The target was a GAD-related domain-containing protein, possibly a single domain of it, and the site was a patch of helices and adjoining loops. The binder was a nanobody, and residues are numbered sequentially along each chain, without an antibody scheme.

Target sequence: MPESIALQPFVDAYPPDPGVRVPGEAFLAYGVAHFPEALIELWRAHGLGFYGDQQIALVDPGVWTDSLQTWLGTGVTSIPFAVTSFGHIYHYDHVDGADRIQCLDPHFQNNVVIPGDMTDFFNQHLPSRSSHLADLRALRQGARDARGALAADEIYFFTPMLALGGQVRQENLDKGNGPVHLDIVHQMVRQHVHQR

Starting nanobody: AVQLQASGGGFVQPGGSLRLSCAASGFTFSTYNMGWFRQAPGKEREFVSAIDRLLGTGYYADSVKGRFTISRDNSKNTVYLQMNSLRAEDTATYYCAATNQYDYLAEFFDYWGQGTQVTVSS

A model of the two together, with the target as the first chain:
């Protein structure tokens, strides 16, 4: 077989940024136990970090698992594997013999199932125009121009937050630690619903 | 405050055994992966072993594989390192550490213990 991996179309559309790093063997063994081979191949070939000039981050699940559980409950069985520059969390499990990929949107407080398997997700869903609009990646360049590039585990967001009526405006753009911000959004939205 | 207290070190002859313990407090132990690192005088700190929080799967550096066994007891907030067939090269200060990540680079560990000395000498 040629040297290309199953997810080569994703890599071609979203080249690895400087600093993408192949994880160690312990991580790869963890991955084999929990994820489809296509993703393991991608990690071995290129690794964890930002892709496509910070449009998509391939992440260590441990960094984002607590955020996922805070938002969706401690009964969540799916595992986070990718995050957009605006903090949308893509998460995976294997249910009834099939891949299931979901997207948690912290700005509009929804969690949706994305049709298809892991290969369809990376090669077809992520490059699609509709996914760029849905997970706010279309706004990334403007956010980078306004606030600079992201450090590891950082995301862009709006202040005031969109969840509580904030507007998509360049002067409202901010950035910060993703898990911290997602906790703040969750707390603020919950307090607003309880009308304290 | 977070504390990781390692104990169980000591002097042992080559071929002997020791069991290290590390008692944790100040964080939710069951949501962390645990590791052991060691540092000999004049050398850089090196990875020894780690155990994940999900299935309790142990991972080992090649130099200790087959001789050391890592385990954890979440009810006691404690991680252990059983060290068998000890060699002079195992002489070091052993540190326990905690991370939420599954890539066990030292730079990704959030919490570190003070360490316990292991000396293997005839």
């Amino acid at each position: 077989m040629p040297e290309s991996i199953a997810l080569q179309p994703f890599v071609d559309a979203y080249p690895p940024d400087p600093g993408v790093r192949v994880p160690g063997e312990a991580f790869l063994a963890y991955g084999v136990a929990h994820f489809p081979e296509a993703l393991i191949e991608l990690w071995r070939a290129h690794g964890l970090g930002f892709y496509g000039d910070q449009q998509i981050a391939l992440v260590d699940p441990g960094v984002w698992t607590d955020s996922l559980q805070t938002w969706l409950g401690t009964g969540v069985t799916s595992i986070p594997f990718a995050v957009t520059s605006f903090g949308h969390i893509y998460h995976y499990d294997h249910v009834d013999g099939a891949d299931r990929i979901q997207c948690l949107d912290p700005h509009f407080q929804n969690n949706v199932v994305i049709p298809g398997d892991m290969t369809d997700f990376f090669n077809q869903h992520l490059p699609s125009r509709s996914s760029h609009l849905a997970d706010l990646r279309a706004l990334r360049q403007g956010a980078r121009d306004a606030r600079g590039a992201l450090a590891a585990d950082e995301i862009y967001f709006f202040t005031p937050m969109l969840a509580l009526g904030g507007q998509v405006r360049q002067e409202n753009l901010d950035k910060g630690n993703g898990p911290v911000h997602l906790d703040i959004v969750h707390q603020m939205v919950r307090q607003h619903v309880h009308q304290r | 405050a977070v504390q990781l207290q390692a104990s169980g070190g000591g002097f042992v002859q080559p071929g002997g055994s020791l069991r290290l313990s590390c008692a944790a407090s100040g964080f939710t132990f069951s949501t962390y992966n645990m590791g052991w690192f060691r540092q000999a005088p004049g050398k850089e700190r090196e990875f020894v072993s780690a155990i994940d929080r999900l299935l309790g799967t142990g991972y080992y550096a090649d130099s200790v594989k087959g001789r050391f066994t890592i385990s954890r007891d979440n009810s006691k907030n404690t991680v252990y390192l059983q060290m068998n067939s000890l060699r002079a090269e195992d002489t070091a200060t052993y540190y326990c550490a905690a991370t939420n990540q599954y890539d066990y680079l030292a730079e990704f560990f959030d919490y570190w213990g003070q360490g316990t000395q292991v000396t293997v000498s005839s």

The site offered nonpolar surface at Pro23, Ala26, Phe27 and Tyr30, charges at Arg21, Asp60 and Asp66, and accessible backbone at Gly24 and Gly62. The starting nanobody engaged it mainly through CDR3, with help from Tyr59 in CDR2. All structures and effects on binding described here were computed, and none was measured. Each step made one mutation in the best design so far, the incumbent, and was compared with it.

The first step put tyrosine in place of Gln101 in CDR3 and gave a poorer predicted binder. Both side chains lay against the target's Asp60 and Val63, and tyrosine added a hydrogen bond to Asp153, so the contacts did not explain the decline. Glutamine stayed.

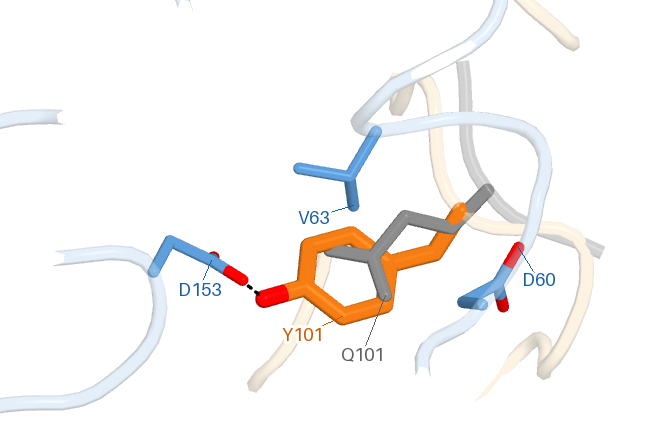
Tyrosine in place of Gln101 near Asp60, Val63 and Asp153, with the old side chain gray, the new one orange and target residues blue. The close-ups each come from a single predicted structure, whose polar contacts are dashed; the text counts only contacts that most of the models share.

Glycine in place of Tyr102 in CDR3 was predicted to weaken binding greatly. The tyrosine had packed against the target's Phe27, Tyr30 and Gly62 while its backbone hydrogen-bonded to Asp60. The variant could not be placed reliably, probably because glycine left that largely aromatic surface uncovered.

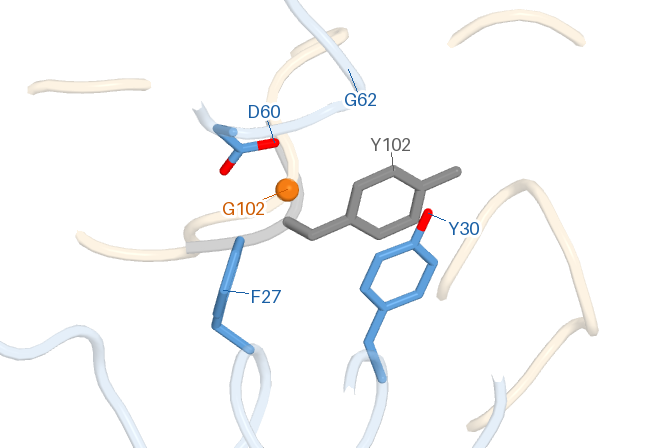
Glycine in place of Tyr102, laid onto the earlier design's pose, with target Phe27, Tyr30, Asp60 and Gly62.

With phenylalanine in place of Leu54 in CDR2, the modelled interaction got stronger. Leucine had only grazed the target's His34, whereas phenylalanine rested against it, plausibly because a broad ring offered the histidine more surface. This variant became the incumbent.

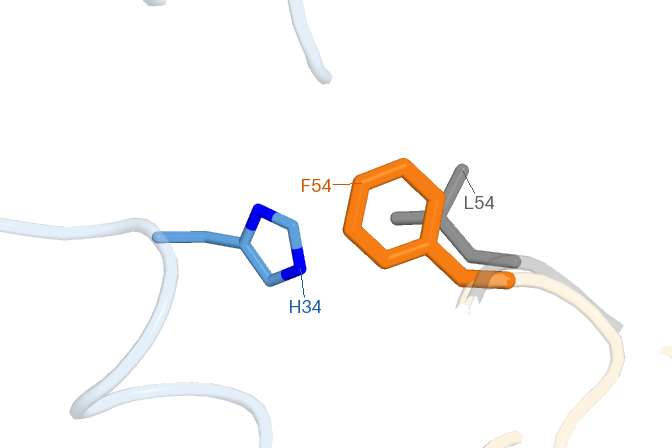
Phenylalanine in place of Leu54, beside target His34.

Tyrosine in place of Gln101, tried on the new incumbent, was again predicted to be damaging. It kept glutamine's contacts with the target's Asp60 and Val63, this time without the extra hydrogen bond. Together, the two results suggested that the slimmer, more flexible glutamine fitted better.

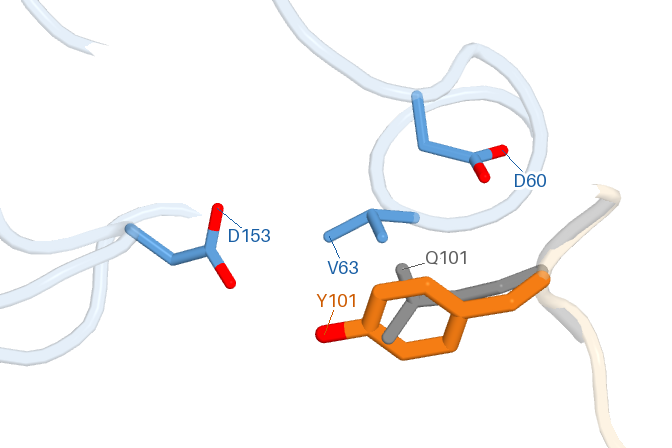
Tyrosine in place of Gln101, with target Asp60, Val63 and Asp153.

Aspartate in place of Tyr59 in CDR2 made a far poorer predicted binder. The ring had covered the target's Ala26, and without it no dependable binding arrangement emerged. A short, charged side chain was probably ill suited to this nonpolar spot on the helix.

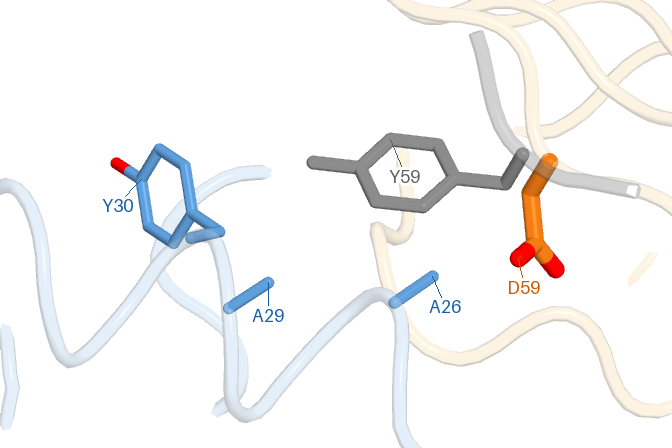
Aspartate in place of Tyr59, near target Ala26, Ala29 and Tyr30.

Glutamate in place of Phe108 in CDR3 was predicted to be severely damaging. Phenylalanine had leaned on the target's Arg21. Although glutamate might in principle pair with arginine, the variant's position on the target became uncertain, suggesting that a flat aromatic face mattered more here than an opposite charge.

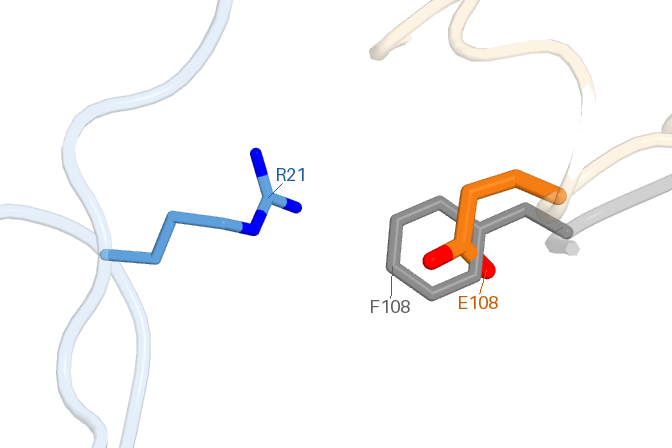
Glutamate in place of Phe108, beside target Arg21.

Lysine in place of Asn100 in CDR3 was predicted to strengthen binding. Asparagine had touched the target's Gly62 and hydrogen-bonded to its backbone, while the longer, positive lysine formed a salt bridge with Asp66. That pairing apparently outweighed the loss of both the old contacts and the packing of binder Phe54 against target His34. Lys100 joined Phe54 in the incumbent.

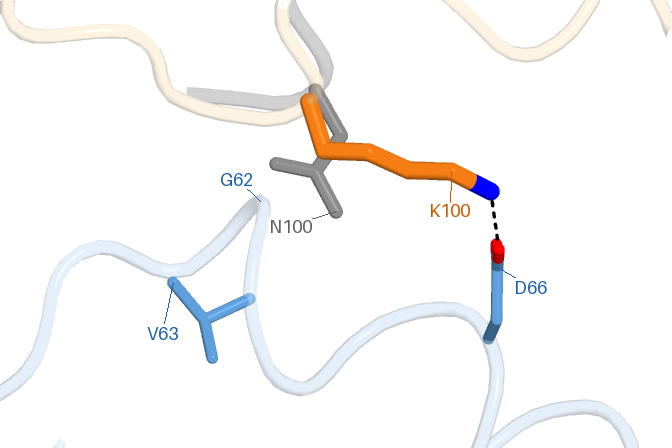
Lysine in place of Asn100, with target Gly62, Val63 and Asp66.

With arginine in place of Tyr59, the modelled interaction got weaker. In this incumbent the tyrosine lay across the target's Glu25 and Ala26, and arginine kept only Ala26, forming no salt bridge with the glutamate. Its long aliphatic stem may have replaced part of the ring's packing, which aspartate could not.

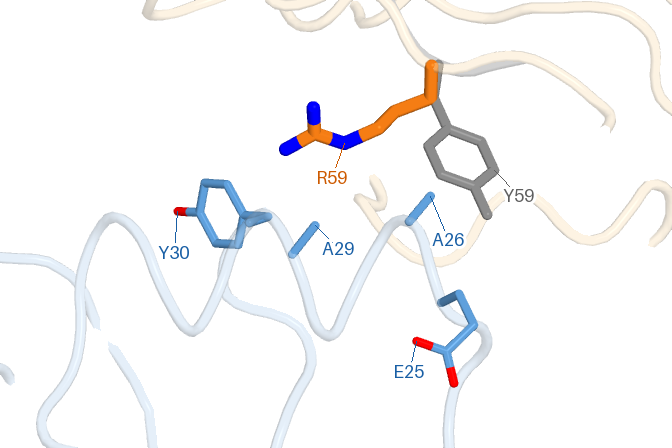
Arginine in place of Tyr59, near target Glu25, Ala26, Ala29 and Tyr30.

Serine in place of Asp103 in CDR3 yielded a much poorer predicted binder. Aspartate had made a salt bridge with the target's Arg21, packed against Pro23 and Phe27, and hydrogen-bonded to the Gly24 backbone, while its own backbone bonded to Asp60. Short, neutral serine presumably could not sustain this network, and the complex could not be modelled with confidence.

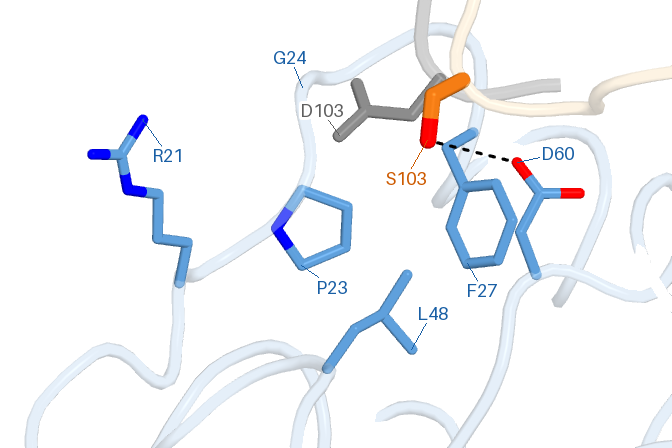
Serine in place of Asp103, among target Arg21, Pro23, Gly24, Phe27 and Asp60.

Alanine in place of Tyr102 was predicted to weaken binding sharply. As with glycine, no trustworthy placement remained. Since alanine lacks glycine's unusual flexibility, the likelier shared cause was lost bulk against the target's Phe27 and Tyr30.

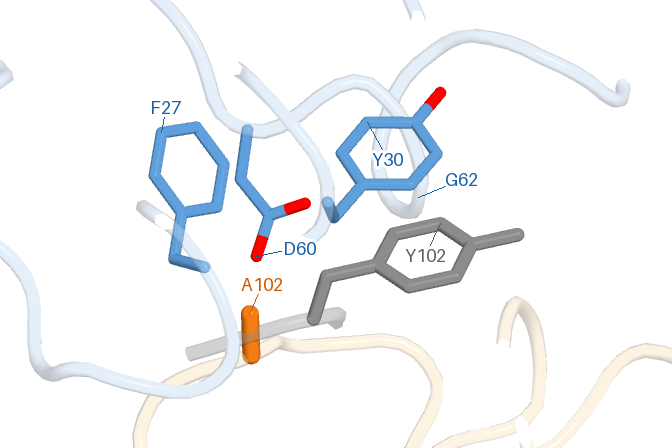
Alanine in place of Tyr102, with target Phe27, Tyr30, Asp60 and Gly62.

The next step, glutamate in place of Asp103, gave a poorer predicted binder. Glutamate retained the contacts with the target's Pro23, Gly24 and Asp60 but lost the Arg21 salt bridge and the Phe27 packing. Elsewhere, binder Phe54 regained target His34, and binder Arg53 lost a hydrogen bond to the target's Gly62 backbone. With the charge unchanged, the extra length probably misaligned the carboxylate.

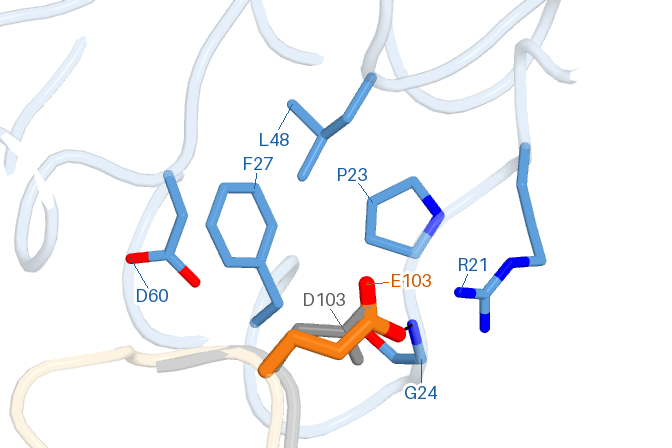
Glutamate in place of Asp103, among target Arg21, Pro23, Gly24, Phe27 and Asp60.

Isoleucine in place of Tyr102 was predicted to be tolerated, with little change either way. It preserved tyrosine's contacts and added packing against the target's Asp60 and Pro61, suggesting that a sizeable aliphatic group could substitute for the ring. Binder Arg53 traded its bond to target Gly62 for a salt bridge with Asp66, and binder Phe54 met target Thr65. The incumbent kept tyrosine.

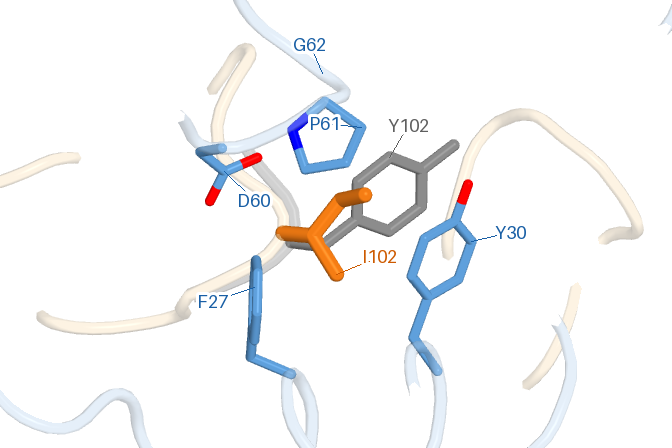
Isoleucine in place of Tyr102, with target Phe27, Tyr30, Asp60, Pro61 and Gly62.

Threonine in place of Leu55 in CDR2 made a far better predicted binder. Leucine had no consistent target contact, and threonine merely brushed the target's His34. Nearby, however, binder Arg53 exchanged its bond to target Gly62 for a salt bridge with Asp66, while binder Phe54 and Tyr59 gained packing against target Thr65 and Ala29, respectively. The benefit may have been indirect, with a smaller, polar residue letting the loop settle differently. Thr55 was carried forward.

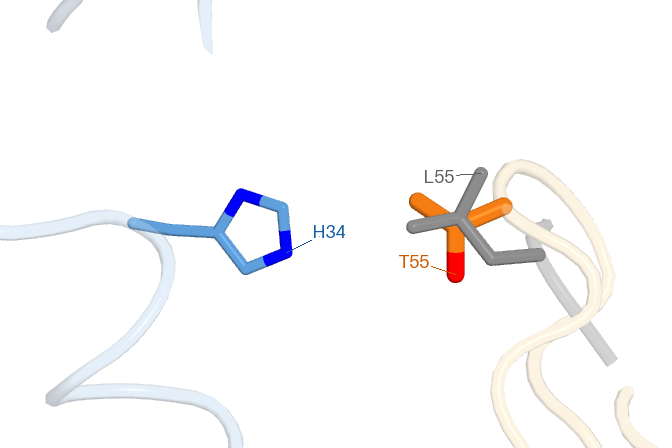
Threonine in place of Leu55, beside target His34.

With glutamine in place of Tyr102, the modelled interaction got much weaker. Glutamine still reached the target's Phe27 and Tyr30 and kept the backbone bond to Asp60, but no longer touched Gly62. Binder Tyr59 lost target Glu25, and binder Arg53 recovered its Gly62 bond. A polar amide was probably a poor match for the aromatic patch.

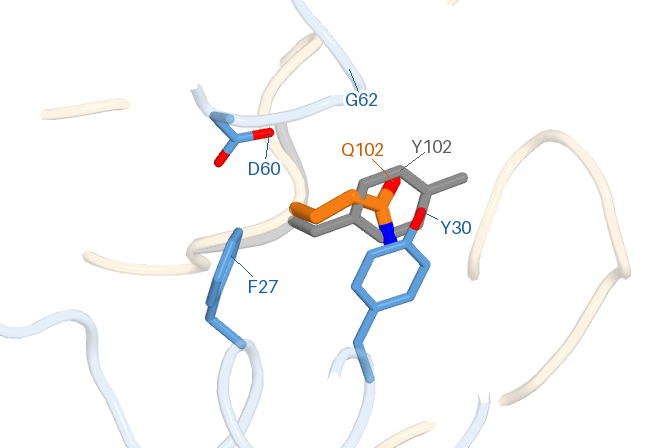
Glutamine in place of Tyr102, with target Phe27, Tyr30, Asp60 and Gly62.

Phenylalanine in place of Tyr102 was predicted to weaken binding. It made the same contacts as tyrosine, and binder Arg53 again bonded to the target's Gly62 backbone. The hydroxyl seemed to help when the side chain was aromatic, though the contacts did not show why.

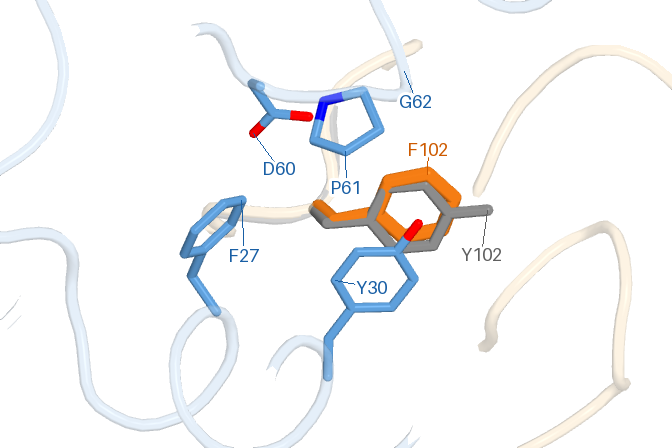
Phenylalanine in place of Tyr102, with target Phe27, Tyr30, Asp60, Pro61 and Gly62.

Valine in place of Tyr104 in CDR3 was predicted to be highly damaging. Both residues touched the target's Ala26, but binder Tyr59 lost target Glu25 and binder Asp103 lost target Phe27. New contacts from binder Arg53 and Leu105 to target Gly62 and Arg21, respectively, did not compensate. The large ring may have braced its neighbours in a way valine could not.

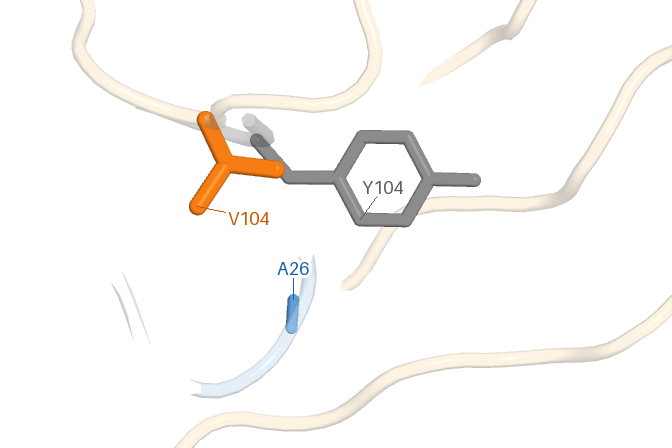
Valine in place of Tyr104, beside target Ala26.

Serine in place of Thr55 left predicted binding about the same. The faint contact with the target's His34 disappeared, which supported the inference that replacing leucine with something small and polar mattered more than touching the histidine. Threonine stayed.

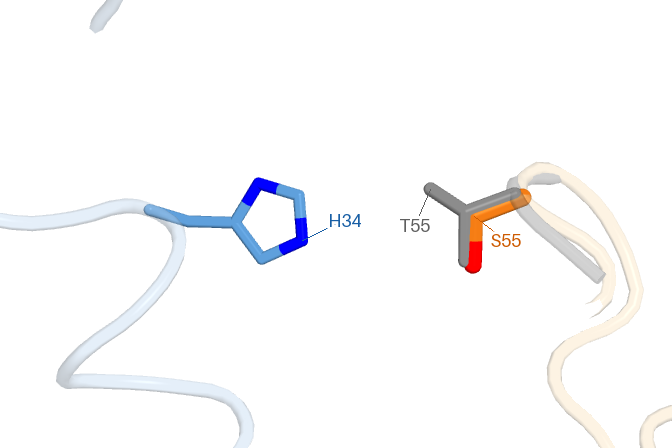
Serine in place of Thr55, beside target His34.

The best design overall carried phenylalanine in place of Leu54, threonine in place of Leu55 and lysine in place of Asn100. It was a far better predicted binder than the start, with a confidently modelled interface.

Final nanobody: AVQLQASGGGFVQPGGSLRLSCAASGFTFSTYNMGWFRQAPGKEREFVSAIDRFTGTGYYADSVKGRFTISRDNSKNTVYLQMNSLRAEDTATYYCAATKQYDYLAEFFDYWGQGTQVTVSS

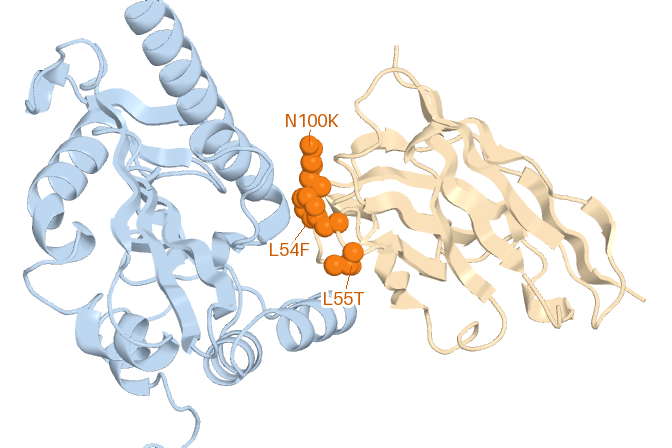
The whole final complex, with the target pale blue, the binder pale orange and the side chains that differ from the start as orange spheres.

The predictions favored an interface built around the binder's Asp103, whose length and charge suited the target's Arg21 and Gly24, and a bulky, largely nonpolar residue at binder position 102 against target Phe27 and Tyr30. Tyrosine served there, as did isoleucine in the one background tested. Around this core they favored rings at binder positions 59 and 104 over target Ala26 and at 108 against target Arg21, with glutamine preferred to tyrosine at 101. They also favored binder Lys100 paired with target Asp66, which Arg53 shared in the final model, along with phenylalanine at 54, ultimately against target Thr65 and Gln69, and a small polar residue at 55. They argued against shrinking position 102 to glycine or alanine or putting glutamine or phenylalanine there, replacing Asp103 even with glutamate, and exchanging the rings at 59, 104 and 108 for charged or small side chains.